# Substitutions in a nanobody against RlpA

The target is the endolytic peptidoglycan transglycosylase RlpA from Pseudomonadota.

Target sequence: MRFAFALFAALLLSACASQGKVDPQGYRAEGQASWYGARHHGRKTASGERFDQHALTAAHRQLPFGTRVQVTNLRNGKRVAVRINDRGPYSRGRLIDVSKAAAEQLDMLTSGTAQVRIETLRD

Starting nanobody sequence: QWQLVESGGGLVQAGGSLRLSCTASGFTVIILGMGWYRQTAGNEREWVAFIYSSGTIDYADSVKGRFTISRDNAKNTVYLQMNSLKPEDTAVYYCAALLLGYTPLSWGQGTPVTVSS

Modelled complex:
């Protein structure tokens, strides 16, 4: 009975640990961005909203949906505000995946990736 | 106050052509891109063509080679030249604009296009 109870509790803790969230207030991070390809257009995001490559949106692992962030491309200083509406990316070293519209503004379409800083915006 | 004003819709026979235009007026913010979406009854609005202020152009696969988007920067106007029209192109066509400081697209009221067989 004690052994089975401890195993069940451990499985629950593992599931909770994999679903971490962050406080959007004052959130700031640096990492690699990439952008969604055209083949993703129209697919449902984790928020339930359909992905529109021409809107300023992004995927993040932990920020609440609806959070607005400013993305700064650290190579060229270009900036764009996006709204989080999806989850991911889950590849190691990736911080954020942005829409094509956002990548256009960041001048990162050709490179496919960019080192960025993201900072939450106050409303 | 701002508005997007579409024109050029109507009835046309299959194989024919139409030219849509959309003029942006009253904007106090920078326009980052403009384009066209369409919606058929009972379906979600779908992307057709989009042009960014940089000149980068995107087309949906279903219209490539038949539709051409172009822009007159002096007039804040985009055009959609629709050639070789098919009955499946029948839809309400909406102008869309991407604005600096906004995350969702901004929309016009739509212009109906009917392609008869």
């Amino acid at each position: 009975m004690r052994f089975a109870f401890a195993l069940f509790a451990a499985l629950l803790l593992s599931a909770c640990a994999s679903q971490g969230k962050v406080d959007p207030q004052g959130y700031r991070a640096e990492g690699q961005a990439s952008w969604y390809g055209a083949r993703h257009h129209g697919r449902k995001t984790a928020s339930g909203e359909r992905f529109d490559q021409h809107a300023l949106t992004a995927a993040h692992r932990q920020l609440p949906f609806g959070t607005r962030v400013q993305v700064t491309n650290l190579r060229n200083g270009k900036r764009v505000a996006v709204r989080i509406n999806d989850r991911g990316p889950y590849s190691r070293g990736r911080l954020i995946d942005v829409s094509k519209a956002a990548a256009e503004q960041l001048d990162m379409l050709t490179s496919g990736t960019a080192q960025v800083r993201i900072e939450t915006l106050r409303d | 106050q701002w508005q997007l004003v579409e024109s050029g819709g109507g009835l046309v026979q299959a194989g024919g052509s139409l030219r849509l235009s959309c003029t942006a007026s009253g904007f106090t913010v920078i326009i980052l891109g403009m384009g066209w979406y369409r919606q058929t009854a009972g379906n979600e609005r779908e992307w057709v063509a989009f042009i960014y202020s940089s000149g980068t152009i995107d087309y949906a696969d279903s219209v490539k080679g038949r539709f051409t988007i172009s822009r007159d920067n002096a007039k804040n106007t985009v055009y959609l030249q629709m050639n070789s029209l098919k009955p499946e192109d029948t839809a309400v066509y909406y102008c869309a604009a991407l604005l600096l400081g906004y995350t969702p697209l901004s929309w016009g009221q739509g212009t109906p296009v009917t392609v008869s067989s």

All structures and outcomes here are computed predictions, and no affinity has been measured.

## Tyr52His

Histidine replaces binder Tyr52 (numbered sequentially along the chain), a CDR2 residue resting against Ala101 and Glu104 on a target helix. Predicted affinity falls sharply, and the starting design remains the baseline. The variant cannot be placed reliably on the target, so its contacts are unknown. The smaller, more polar ring may cover the helix poorly.

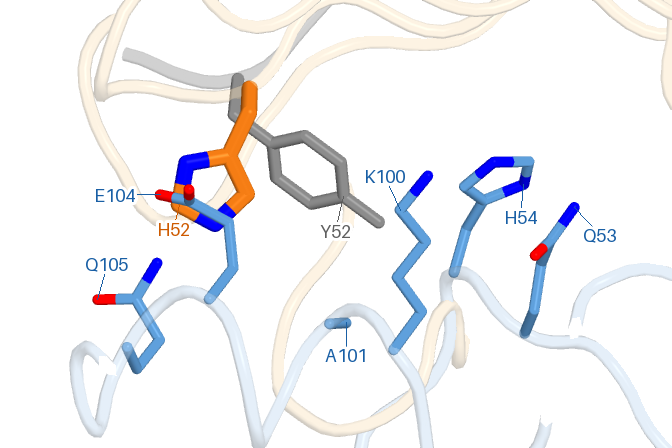
Tyr52His is overlaid on the earlier pose near target Ala101 and Glu104, with the old side chain gray, the new one orange and target residues blue. Dashes in these pictures mark polar contacts in a single prediction; the description keeps to bonds found in a majority of the models.

## Leu105Arg

In CDR3, binder Leu105 lies against target His54 and becomes arginine. The variant ranks lower and is dropped. The arginine only grazes target Asp52, His54 and Ala55. Hydrogen bonds to His54 from binder Tyr37 and Asp58 disappear, while one from Tyr52 forms. In this setting, the substitution seems to trade packing for an unpaired charge.

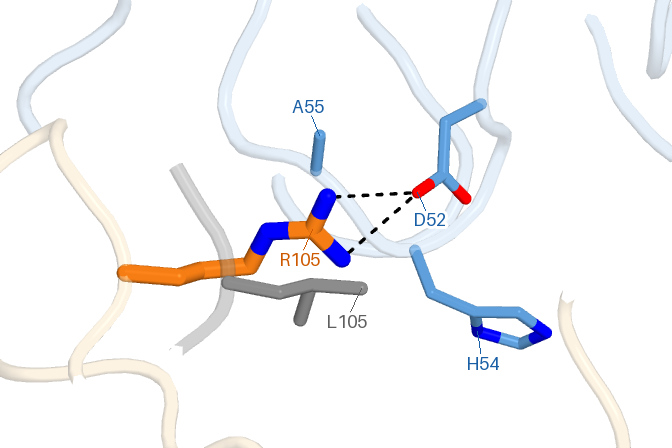
Leu105Arg is shown with target Asp52, His54 and Ala55.

## Pro104Arg

This step puts arginine in place of CDR3 Pro104, which has no consistent contact with the target. Computed binding goes up substantially, making this the baseline. Arg104 forms a salt bridge with target Glu49 and lies against target Arg83 despite their like charges. The added contacts may explain the gain, as may freeing the loop from proline's constraint.

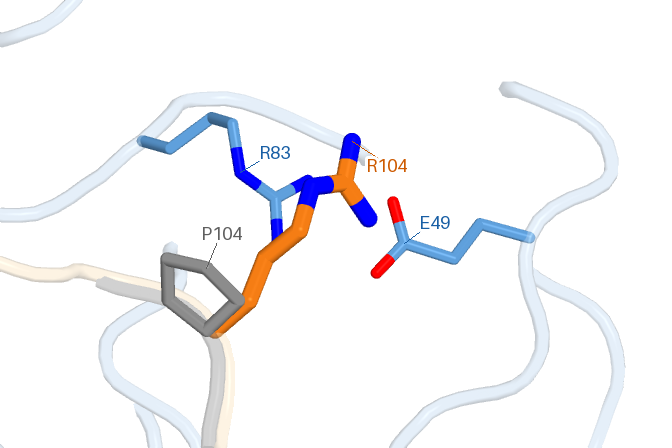
Pro104Arg is shown with target Glu49 and Arg83.

## Leu98Gln

Binder Leu98, in CDR3, makes a nonpolar contact with target Leu56 and is changed to glutamine. The design ranks far lower and is discarded. Gln98 hydrogen-bonds to the backbone of target His54, but the Leu56 contact is lost, along with binder Arg104's salt bridge. A polar bond apparently cannot replace the packing of two leucines.

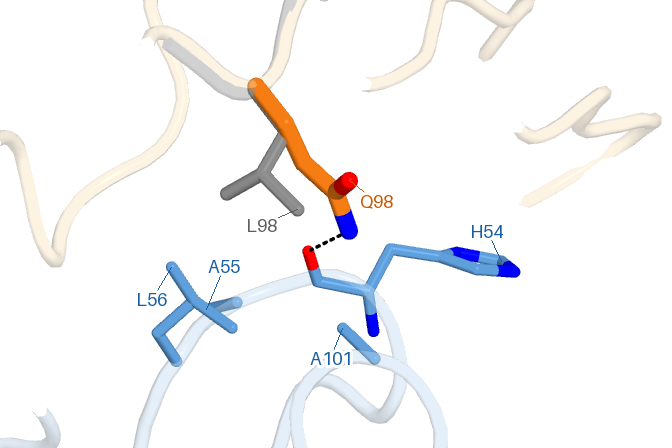
Leu98Gln appears beside target His54, Ala55 and Leu56.

## Leu105Asn

Asparagine replaces binder Leu105, which still rests on target His54. Predicted affinity rises, and the substitution joins the baseline. Asn105 finds no lasting partner. Nearby, binder Thr103 loses its backbone hydrogen bond with target Leu56 and gains contact with target Arg68 and Ala81, so the benefit may come indirectly from CDR3 settling differently.

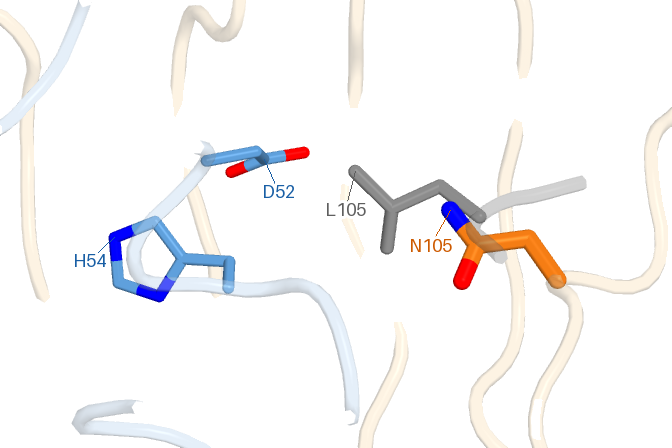
Leu105Asn is shown with target Asp52 and His54.

## Leu32His/Leu98Ile

Two binder leucines change together: Leu32 in CDR1, which touches target Gln105, and Leu98, which touches target Leu56. Computed binding goes down, so neither substitution is kept. His32 hydrogen-bonds to the backbone of target Ala101 and meets target Glu104 and Gln105, while Ile98 contacts target His54 and Leu56. These added contacts do not explain the decline, and neither substitution can be singled out.

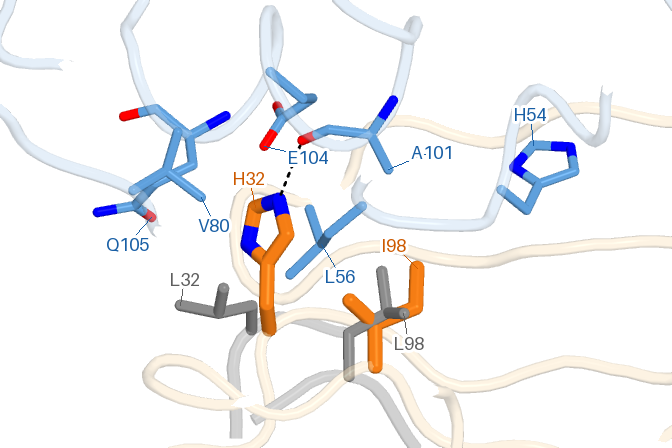
Leu32His/Leu98Ile appears with target His54, Leu56, Ala101, Glu104 and Gln105.

## Leu100Trp

Tryptophan replaces CDR3 Leu100, which only brushes target Arg79 and Gln105. The ranking is essentially unchanged, and the baseline keeps leucine. The large ring makes just a glancing contact with Arg79, suggesting that this position lies at the edge of the interface, where bulk adds little.

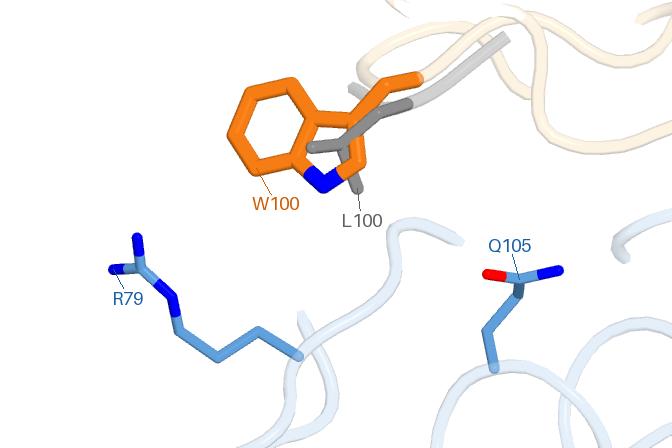
Leu100Trp is shown with target Arg79 and Gln105.

## Leu100Met/Asn105Arg

Binder Leu100, loosely touching target Arg79 and Gln105, becomes methionine, and the partnerless binder Asn105 becomes arginine. The pair ranks higher and is carried forward. Met100 remains peripheral, whereas Arg105 forms a salt bridge with target Asp52 and rests on target Ala55. Binder Arg104 also loses its contact with the like-charged target Arg83.

The new salt bridge is a plausible contributor, although this step does not separate the substitutions. Arginine at 105 earlier ranked below leucine and formed no such bridge, so its effect may depend on its neighbors, which now include Arg104.

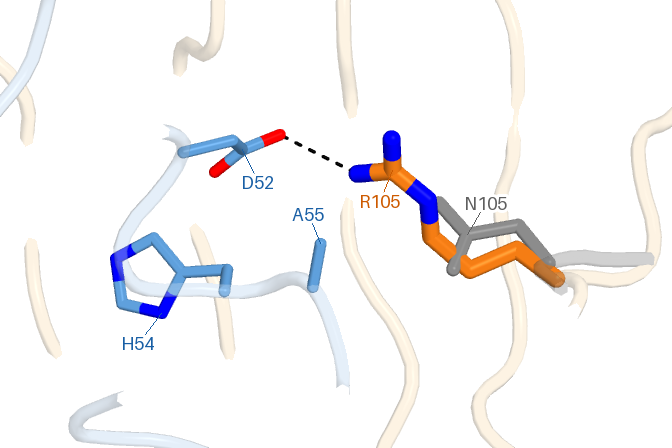
Asn105Arg is shown with target Asp52, His54 and Ala55.

## Arg105Lys

Lysine takes the place of binder Arg105, the partner of target Asp52 and Ala55. Predicted affinity holds about level, and arginine stays. Lys105 preserves the salt bridge and hydrogen-bonds to the backbone of target His54. Either positive side chain appears able to serve Asp52 in this loop.

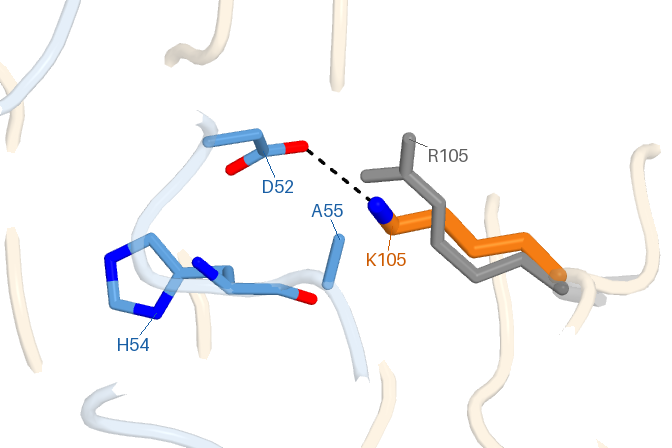
Arg105Lys appears beside target Asp52, His54 and Ala55.

## Thr103Val

CDR3 Thr103 sits against the target strand residues Arg68, Ala81, Val82 and Arg83, and becomes the similarly shaped valine. There is no appreciable change in computed binding, so the baseline stands. Valine touches the same residues, which suggests that shape matters more here than the hydroxyl.

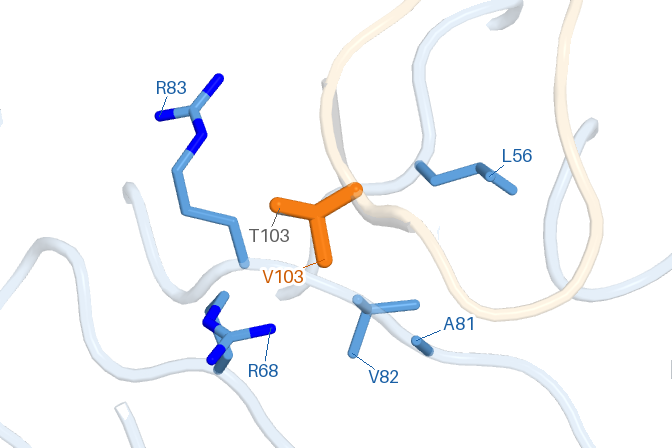
Thr103Val is shown with target Arg68, Ala81, Val82 and Arg83.

## Gly101Lys/Tyr102Arg

This step adds two positive charges to CDR3, where Gly101 skims target Arg68 and Ala81, and Tyr102 skims target Leu56 and Ala81. The variant ranks lower and is set aside. Both new residues keep the same faint contacts, which leaves the loss unexplained. Repulsion from target Arg68 or the loss of glycine's flexibility could contribute.

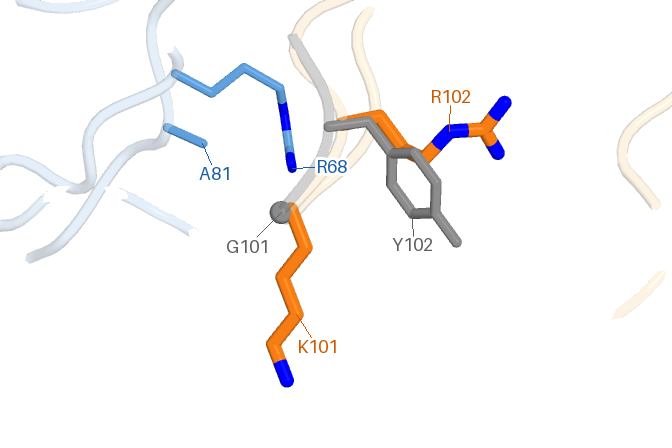
Gly101Lys/Tyr102Arg appears with target Arg68 and Ala81.

## Asp58Gln

Glutamine replaces CDR2 Asp58, which touches target His54 and forms a salt bridge with target Lys100. Predicted affinity falls, and aspartate is retained. Gln58 contacts both residues and hydrogen-bonds to the lysine, but a neutral amide probably complements that positive charge less well than a carboxylate does.

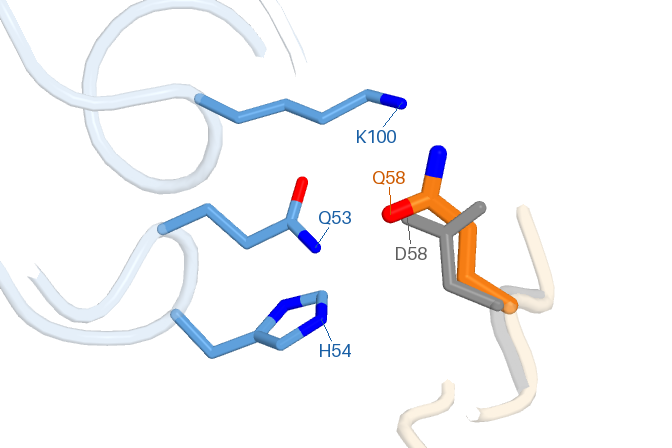
Asp58Gln is shown with target Gln53, His54 and Lys100.

## Phe50Tyr/Thr103Trp

Both substitutions enlarge binder residues: CDR2 Phe50, against target His54, and Thr103, against target Arg68, Ala81, Val82 and Arg83. Computed binding goes down steeply, leaving the baseline as it is. Tyr50 still meets His54, while Trp103 touches the two arginines but loses Ala81 and Val82. Tryptophan may be too large to settle there, though the added hydroxyl at position 50 could also be costly.

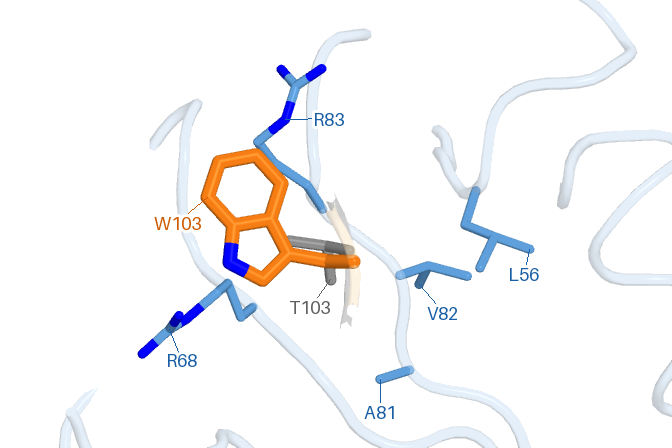
Thr103Trp is shown with target Arg68, Ala81, Val82 and Arg83.

## Phe50Thr/Tyr52His

Two CDR2 aromatics become smaller. Phe50 rests on target His54, and Tyr52 now hydrogen-bonds to that histidine while lying against it and target Ala101 and Glu104. The variant ranks far lower and is not kept. No dependable binding pose emerges, as with Tyr52His alone, so the separate effect of Phe50Thr is unknown.

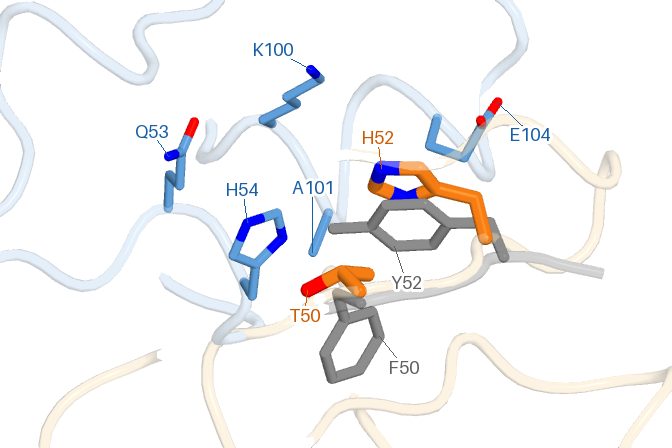
Phe50Thr/Tyr52His is overlaid on the earlier pose near target His54, Ala101 and Glu104.

## Leu32Phe/Phe50Leu

Binder Leu32, against target Gln105, gains an aromatic ring, while binder Phe50, against target His54, loses one. A large fall in predicted affinity follows, and both substitutions are dropped. The variant's placement is too uncertain to assign contacts. Crowding at position 32 and poorer packing at position 50 are both possible causes.

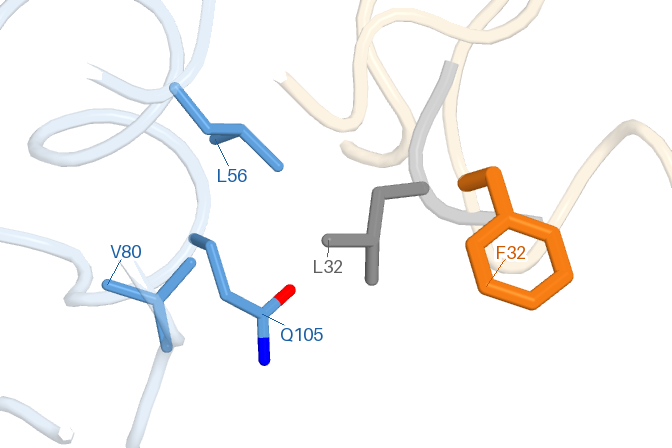
Leu32Phe is overlaid on the earlier pose near target Leu56, Val80 and Gln105.

## Met100Gln

Binder Met100, in marginal contact with target Arg79 and Gln105, becomes glutamine. Computed binding stays about the same, and methionine remains. Gln100 hydrogen-bonds to target Gln105 and the backbone of target Arg79. At the interface edge, such bonds may do little more than replace bonds to water.

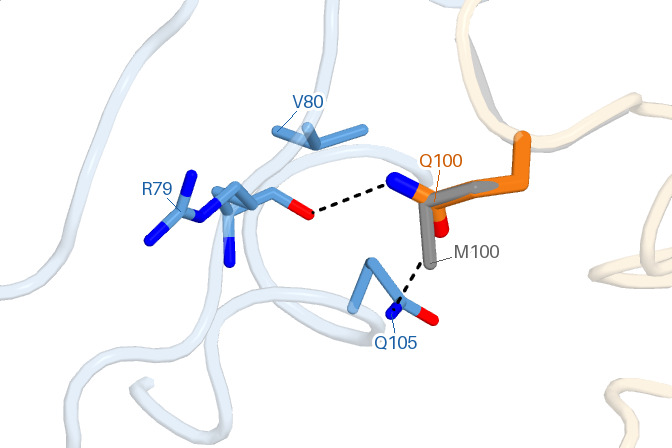
Met100Gln appears beside target Arg79, Val80 and Gln105.

## Leu99Asp

Aspartate replaces CDR3 Leu99, which only lightly touches target Leu56. Predicted affinity falls markedly, so leucine is kept. Asp99 makes the same slight contact, while binder Thr103 loses touch with target Arg68. These small changes hardly explain the loss; the leucine may help support the loop's shape.

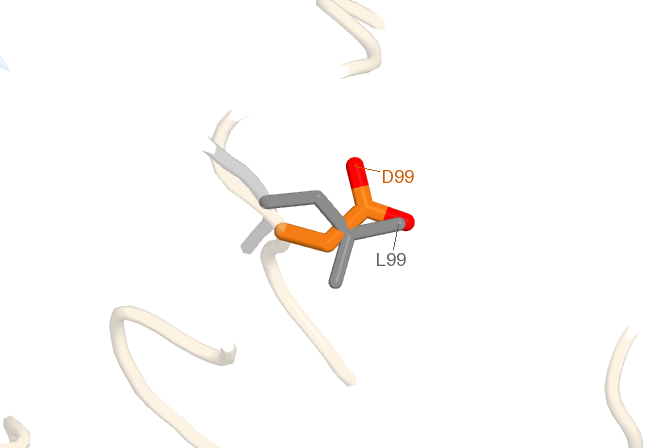
Leu99Asp is shown with no target residue close enough to be drawn.

## Leu100Met/Pro104Arg/Leu105Arg

The best design carries these three CDR3 substitutions. It ranks far higher than the start, and its interface is predicted with confidence.

Final sequence: QWQLVESGGGLVQAGGSLRLSCTASGFTVIILGMGWYRQTAGNEREWVAFIYSSGTIDYADSVKGRFTISRDNAKNTVYLQMNSLKPEDTAVYYCAALLMGYTRRSWGQGTPVTVSS

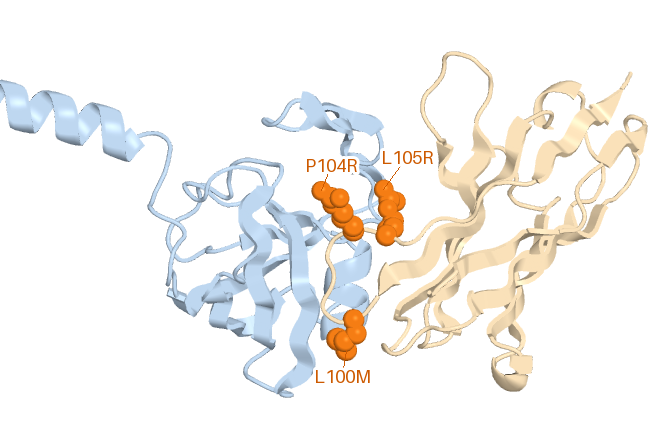
The final complex shows the target in pale blue and the binder in pale orange, with the Leu100Met/Pro104Arg/Leu105Arg side chains as orange spheres.

## What the predictions favor

The predictions favor a binder that surrounds the target loop from Asp52 to Leu56. Binder Trp47, Phe50 and Tyr52 set aromatic rings against target His54, and Leu98 gives target Leu56 a nonpolar partner. Target Asp52 takes a hydrogen bond from binder Tyr37 and, in the final CDR3, a salt bridge from arginine or lysine at binder position 105.

Along the target helix, the favored arrangement pairs acidic binder Asp58 with target Lys100, the hydroxyl-bearing binder Ser54 and Thr56 with target Glu104, and binder Leu32 with target Gln105. The target strands accept a small branched residue, threonine or valine, at binder position 103. Arginine is strongly preferred to proline at binder position 104, although its contacts do not persist in the final model. Binder position 100 tolerates varied side chains.

The predictions disfavor histidine at binder position 52, glutamine at 58 or 98, and aspartate at 99. Substitutions at 32 and 50, tryptophan at 103, and positive charges at 101 and 102 also warrant caution, though they rank lower only as members of pairs and are untested alone. Extra hydrogen bonds do not reliably raise computed binding, particularly when they replace nonpolar packing or a salt bridge.